Acireductone dioxygenase (Fe(2+)-requiring) from Cyanophyceae presents a binder with a mixed surface, where hydrophobic side chains lie among polar groups and exposed loop backbone. A binder has to cover the greasy patches while compensating any polar group that it takes away from water.

The target sequence is: MAILQLSNGKVCGNSSEIVRELALFNVQLQHYSLEAPQHWADLLAEDVLPDLEKRQILELCDRQLESLKQETSYLWSDLLVFHPGSSQLHSISTYNRYHTHKAPEALYILSGEAIFSFIELDGQQVQLLVQPGDYVQIAAGVEHWFSPTASLEFKAVRYFTTVDGWVPQYTELGELKKLR

The starting design, a helical minibinder of 93 residues, is: NKLKDELVKIFDDFIDKLDKFLKKNIDFLKKLDDGYVEKDLRNFINYVRELIEELKKAETEEEIKEKTINVLGFIRMGRLWARFMVIKWIRKQ

Predicted structure:
Amino acid sequence: MAILQLSNGKVCGNSSEIVRELALFNVQLQHYSLEAPQHWADLLAEDVLPDLEKRQILELCDRQLESLKQETSYLWSDLLVFHPGSSQLHSISTYNRYHTHKAPEALYILSGEAIFSFIELDGQQVQLLVQPGDYVQIAAGVEHWFSPTASLEFKAVRYFTTVDGWVPQYTELGELKKLR
Amino acid sequence: NKLKDELVKIFDDFIDKLDKFLKKNIDFLKKLDDGYVEKDLRNFINYVRELIEELKKAETEEEIKEKTINVLGFIRMGRLWARFMVIKWIRKQ
């Protein structure tokens, strides 16, 4: 149940409107409710997941998103995990600065919430709140930033089309706009 | 580093005001989202203070820039998060 806020303050009220507006930024949004065993709620609440449980989560997501994988040539995936007091938060500066990637990026949200900000060619910005079940695909070259919300708890599967993953290219404009 | 000290003062003043807002309105905030708004705002305040302490320790211009961007990024996120929380609250009413 994503929420989109436009630069003029308008809030998009339904999924078809959100999808249409995001398409103008070369961003795709879909929703896939995670059909998981009941104990997954406890697993997704944990700050650290053992390797076996991580693999099981990735395999289930692969099955649920099979049609999207056939449309996009993803090579591999991993889990992006944020929680209060985690060392992963020190890597947040990789994401919460305006940047682009040379390859498309895709996330499937499992738990928690996060905010994307996207920039139009005219410099106006829109903000997307993503929630569990949301699948977001951002085309290569789209200028954006990303942060978990104030809860600082967020889990998502990341999907990669290249071996080296999502390499950020920080923008000078993004640096200046971050100071506003 | 005179600029660093000015930035730290601005950030400290902001987060101190937000902490006072939380304390003044704690009973109301605890009624929102089963208490999660109050919890999340408290976590946010605590984490931004940790980032400000990291900025205080920065010695090089590159470190100061990176730590400042980090603080500003979380402050910006906090403002946007608050807007989304108000939107959600209105929609539940």

All structures here are computed, and each outcome reflects how a structure prediction model rates the interface, not a measurement. Each design is made from and compared with the parent, the best design so far.

The first design puts isoleucine in place of Phe74 and asparagine in place of Lys88, both on the binder's third helix. Phe74 rests against target Ile92 and Leu152, while Lys88 touches target Ile3 and forms a salt bridge with Glu113. Predicted affinity falls sharply, and the binder can no longer be placed reliably. Lost aromatic packing, the lost charge pair or both could be responsible.

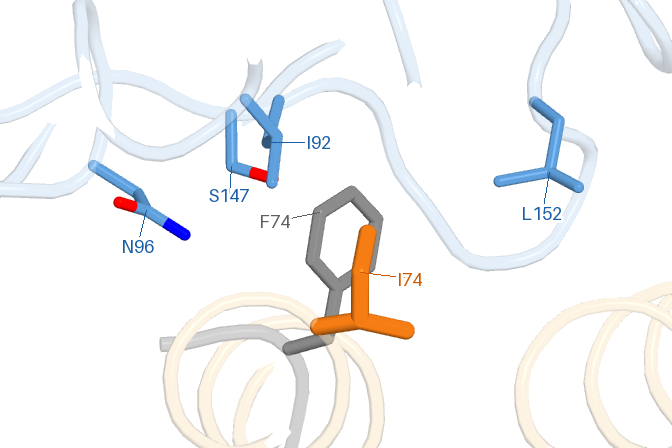
Isoleucine (orange) in place of Phe74 (gray), with target Ile92, Asn96, Ser147 and Leu152 in blue. Each close-up shows one of several predicted models, with close polar atoms joined by dashes; the discussion ignores those that don't recur across predictions.

The next design has lysine in place of Phe44, on the second helix, and glutamate in place of Ile69, on the third. Phe44 contacts target Ala150, and Ile69 lies against target Arg97 and Lys178. This is a far poorer predicted binder, with no dependable bound arrangement. Both swaps put charge where a hydrophobic group was packed, which is probably costly, though their effects cannot be separated.

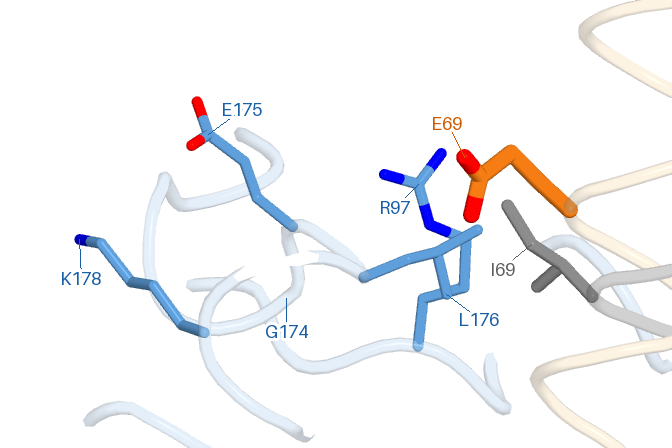
Glutamate in place of Ile69, near target Arg97, Glu175, Leu176 and Lys178.

Methionine in place of Phe84 changes a third-helix residue that covers target strand residues Ile3, Ile115, Gln127 and Leu129. Predicted affinity falls by a wide margin. Methionine trades Gln127 for target Gln5, the binder shifts, and its Met77 leaves target Ala150. A flexible chain apparently seats the helix less well than a broad, rigid ring.

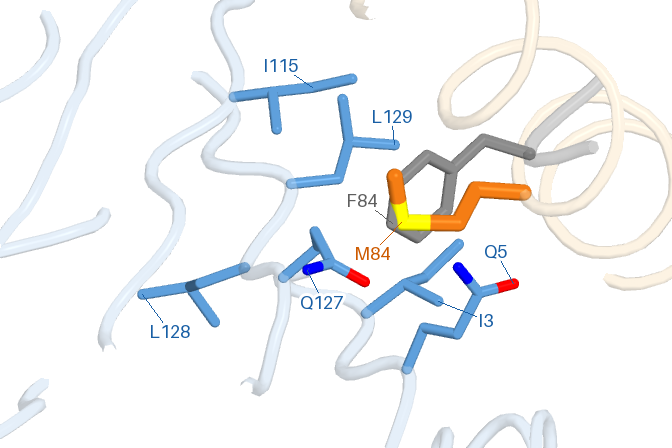
Methionine in place of Phe84, among target Ile3, Gln5, Ile115, Gln127 and Leu129.

Arginine in place of Met77 is paired with leucine in place of Phe84, the ring over the strands. Met77, also on the third helix, runs along target Ser147, Pro148, Thr149 and Ala150. The design is a much poorer predicted binder, and its position on the target is uncertain. Burying a charge and removing the ring are both plausible causes.

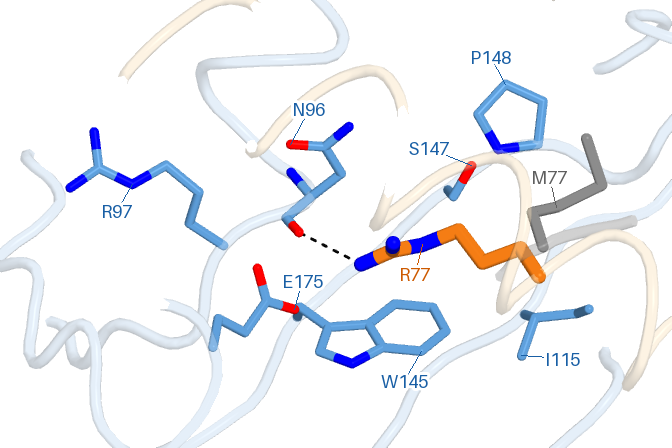
Arginine in place of Met77, with target Ile115, Trp145, Ser147 and Pro148.

Another design puts valine in place of Leu80 and aspartate in place of Trp81, neighbours on the third helix. Leu80 meets target Ile115, Gln127 and Trp145, and Trp81 leans on target Thr149 and Ala150. Predicted affinity rises sharply, and both swaps pass into the new parent.

Val80 keeps leucine's partners, while Asp81 touches Ile115 and Thr149 and hydrogen bonds to the backbone of Ala150. Elsewhere, binder Asn43 reaches target Pro84 and bonds to the Ser151 backbone, and the backbone of binder Gly73 bonds to target Asn96, although Met77 loses Ala150. The smaller side chains may let the helices settle closer, with aspartate satisfying a loop backbone group. Neither swap can be credited alone.

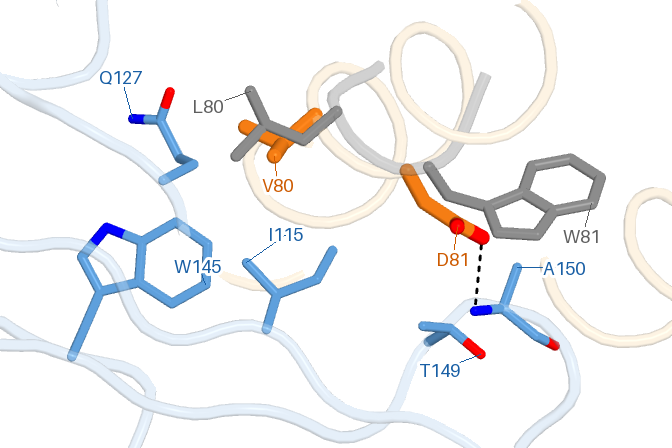
Valine in place of Leu80 and aspartate in place of Trp81, with target Ile115, Gln127, Trp145, Thr149 and Ala150.

On this parent come glutamate in place of Arg79 and histidine in place of Arg83, both on the third helix. Arg79 only grazes target Leu179 and Arg180, whereas Arg83 hydrogen bonds to target Gln5 and Gln127. Predicted affinity is essentially unchanged, and the parent stays. Glu79 has no lasting partner, His83 merely brushes Gln5, and binder Phe84 loses its contact with Gln5. The arginine's hydrogen bonds may be worth little because water can replace them.

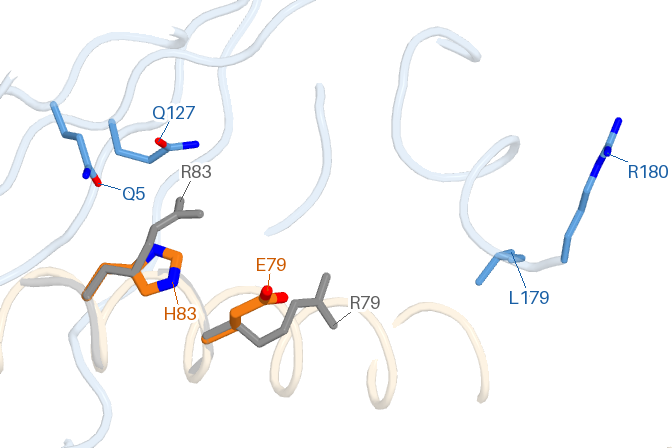
Histidine in place of Arg83 and glutamate in place of Arg79, with target Gln5, Gln127, Leu179 and Arg180.

Leucine in place of Met77 comes with alanine in place of Asp81. In the parent, Met77 fits against target Ile115, Trp145, Ser147 and Thr149, and Asp81 bonds to the target's Ala150 backbone. The result is a far poorer predicted binder. Leucine retains only Trp145 and Ser147, and alanine cannot make the side-chain hydrogen bond. Binder Gly73 also loses target Asn96, and a new salt bridge from binder Lys39 to target Glu153 does not compensate. Reduced packing and lost hydrogen bonding may both contribute.

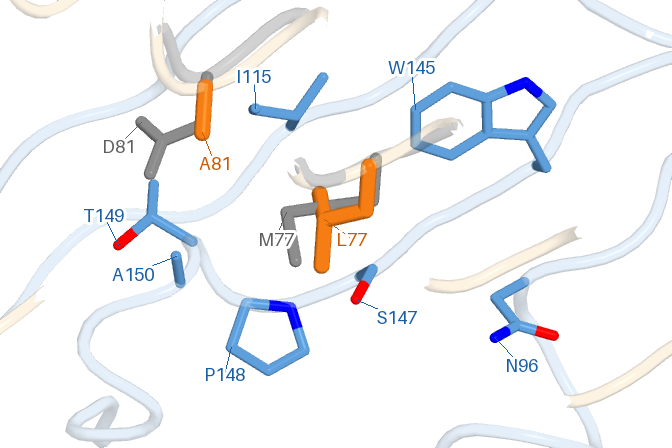
Leucine in place of Met77 and alanine in place of Asp81, beside target Ile115, Trp145, Ser147, Thr149 and Ala150.

Glutamate in place of Arg83 and valine in place of Phe84 alter the part facing the strands. Arg83 bonds to target Gln5 and Gln127, and Phe84 covers those along with Ile3, Ile115, Leu128 and Leu129. Predicted affinity falls steeply, and no credible complex emerges. Valine is probably too small for this patch. Histidine is tolerated at position 83, but a negative charge there could add its own penalty.

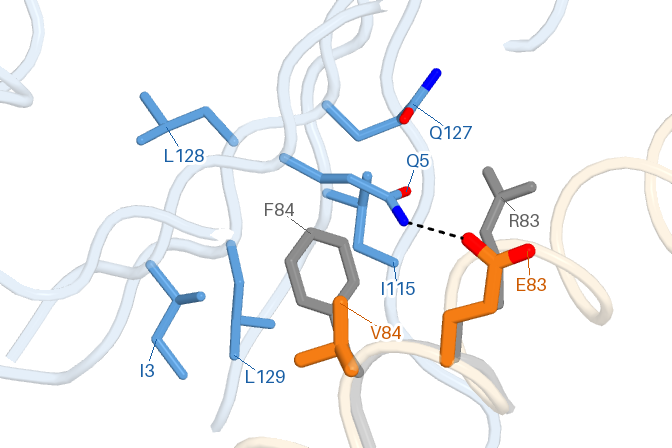
Valine in place of Phe84 and glutamate in place of Arg83, facing target Ile3, Gln5, Ile115, Gln127 and Leu129.

Glutamine in place of Arg76 replaces a third-helix side chain that hydrogen bonds to the backbone of target Asn96 and lies against Trp145 and Leu179. The design is a poorer predicted binder. Glutamine turns instead to target Lys178, touching it and bonding to its backbone, and the bond from binder Gly73 to Asn96 disappears. Arginine's length and flat, charged tip seem suited to engaging the loop and the tryptophan together.

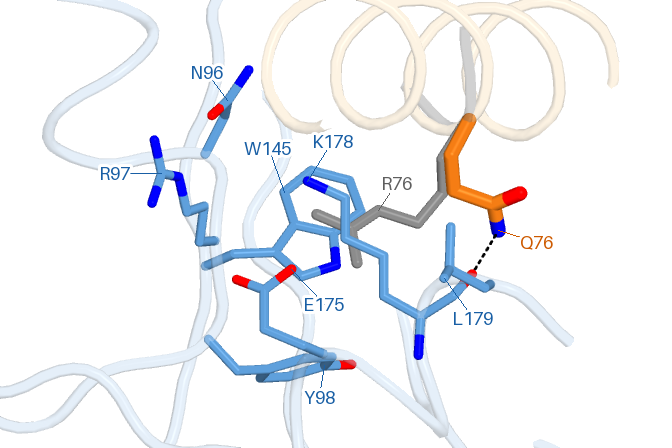
Glutamine in place of Arg76, with target Asn96, Trp145, Lys178 and Leu179.

Histidine in place of Met77 is a single swap at the position lined by target Ile115, Trp145, Ser147 and Thr149. Predicted affinity falls greatly, leaving no reliable placement from which to read contacts. Taken with the arginine and leucine designs, this suggests that the space suits a slender, flexible, nonpolar chain.

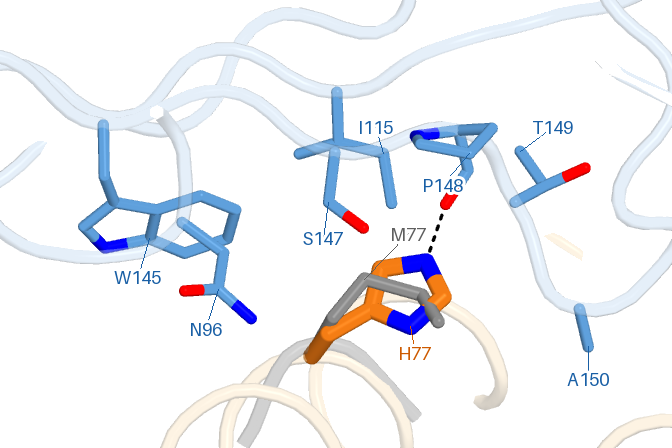
Histidine in place of Met77, among target Ile115, Trp145, Ser147 and Thr149.

Isoleucine in place of Leu72 and glutamine in place of Ile87 lie toward opposite ends of the third helix's contact face. Leu72 touches target Leu179, and Ile87 touches target Ile3 and Val11. Predicted affinity holds about level, and neither swap is kept. Ile72 makes no persistent contact, while Gln87 still reaches Val11. These outlying hydrophobic contacts appear to contribute little.

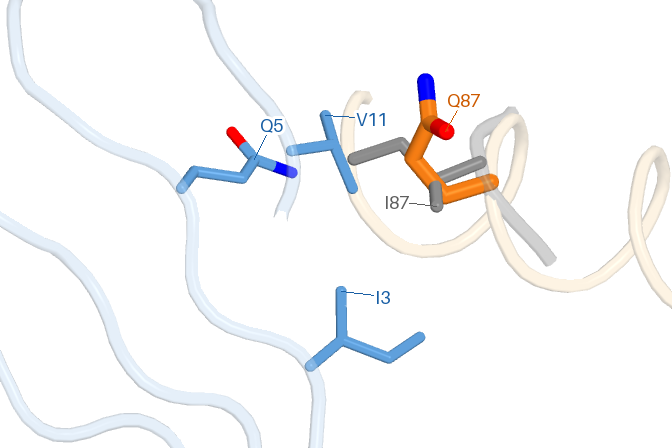
Glutamine in place of Ile87, near target Ile3, Gln5 and Val11.

Threonine in place of Arg76 returns to the residue that spans target Asn96, Trp145 and Leu179. This design is a much poorer predicted binder. Threonine touches only target Lys178, and binder Gly73 again loses Asn96, though binder Met77 regains target Ala150. The short, branched side chain presumably replaces even less of arginine's reach than glutamine does.

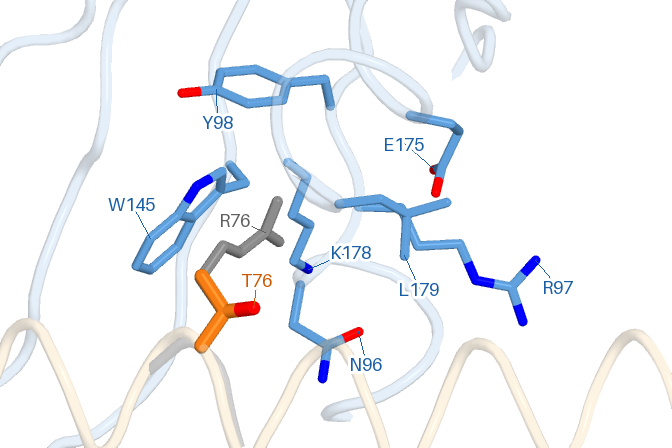
Threonine in place of Arg76, with target Asn96, Trp145, Lys178 and Leu179.

Leucine in place of Phe84 now appears alone, at the ring that covers target Ile3, Gln5, Ile115 and Gln127 through Leu129. Predicted affinity falls sharply, and the binder has no trustworthy position on the target. As with methionine and valine, hydrophobicity without a broad aromatic face seems inadequate here.

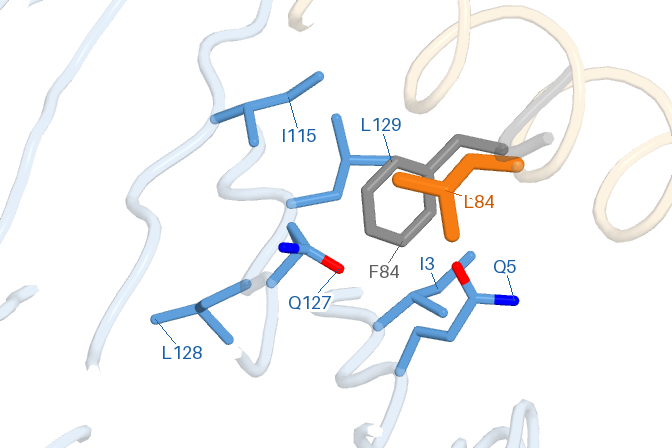
Leucine in place of Phe84, among target Ile3, Gln5, Ile115, Gln127 and Leu129.

Methionine in place of Glu66 accompanies lysine in place of Arg76. Glu66, early in the third helix, forms a salt bridge with target Arg97, next to the Asn96 that Arg76 holds. Predicted affinity falls. Met66 hardly meets Arg97, and Lys76 finds no stable partner. Binder Asn70, Leu72 and Gly73 lose their contacts with target Ser93, Leu179 and Asn96, respectively. Positive charge alone seems insufficient at position 76, although the missing salt bridge may share the blame.

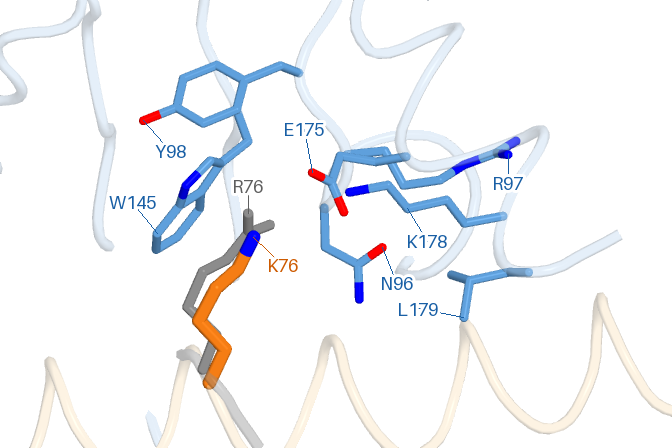
Lysine in place of Arg76, with target Asn96, Arg97, Trp145 and Leu179.

Serine in place of Asp40 changes a second-helix residue that rests on target loop residues Ala150 and Ser151. The design is a better predicted binder and becomes the parent. Serine keeps both contacts, and binder Tyr36, one turn away, gains hydrogen bonds to target Glu113, Thr149 and Ser151. A smaller, neutral side chain may make room for the tyrosine and ease repulsion from Glu113.

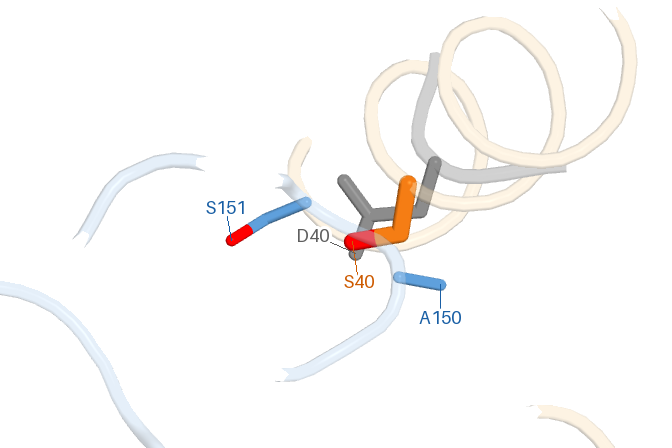
Serine in place of Asp40, beside target Ala150 and Ser151.

This last design, carrying Ser40, Val80 and Asp81, is the best overall and a far better predicted binder than the start. Its sequence is: NKLKDELVKIFDDFIDKLDKFLKKNIDFLKKLDDGYVEKSLRNFINYVRELIEELKKAETEEEIKEKTINVLGFIRMGRVDARFMVIKWIRKQ

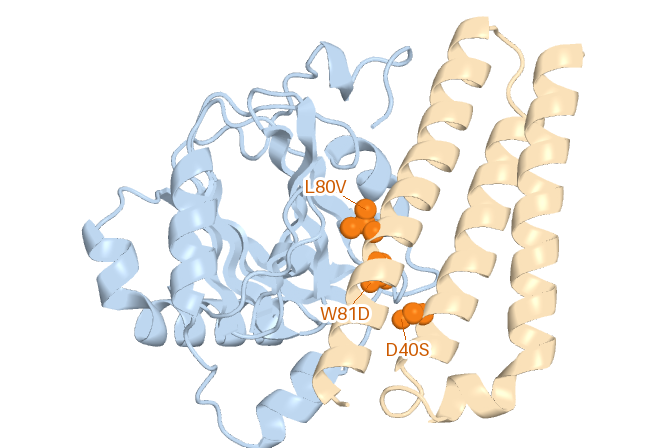
The final complex, with the target pale blue, the binder pale orange and the side chains that differ from the start as orange spheres.

Against this target, the predictions favor an interface carried by the binder's third helix: an aromatic ring at 84 over the target's strands, a slender methionine at 77, and an arginine at 76 reaching target Trp145 and the Asn96 backbone. They favor valine at 80 together with aspartate at 81, and a small, neutral serine at 40 against the target's Ala150 loop. Binder Phe44, Ile69, Phe74 and Lys88 are best retained, though the evidence comes only from paired swaps, while positions 72, 79, 83 and 87 allow some variation. The changes to avoid are nonaromatic side chains at 84, polar or charged ones at 77, and shorter substitutes for arginine at 76.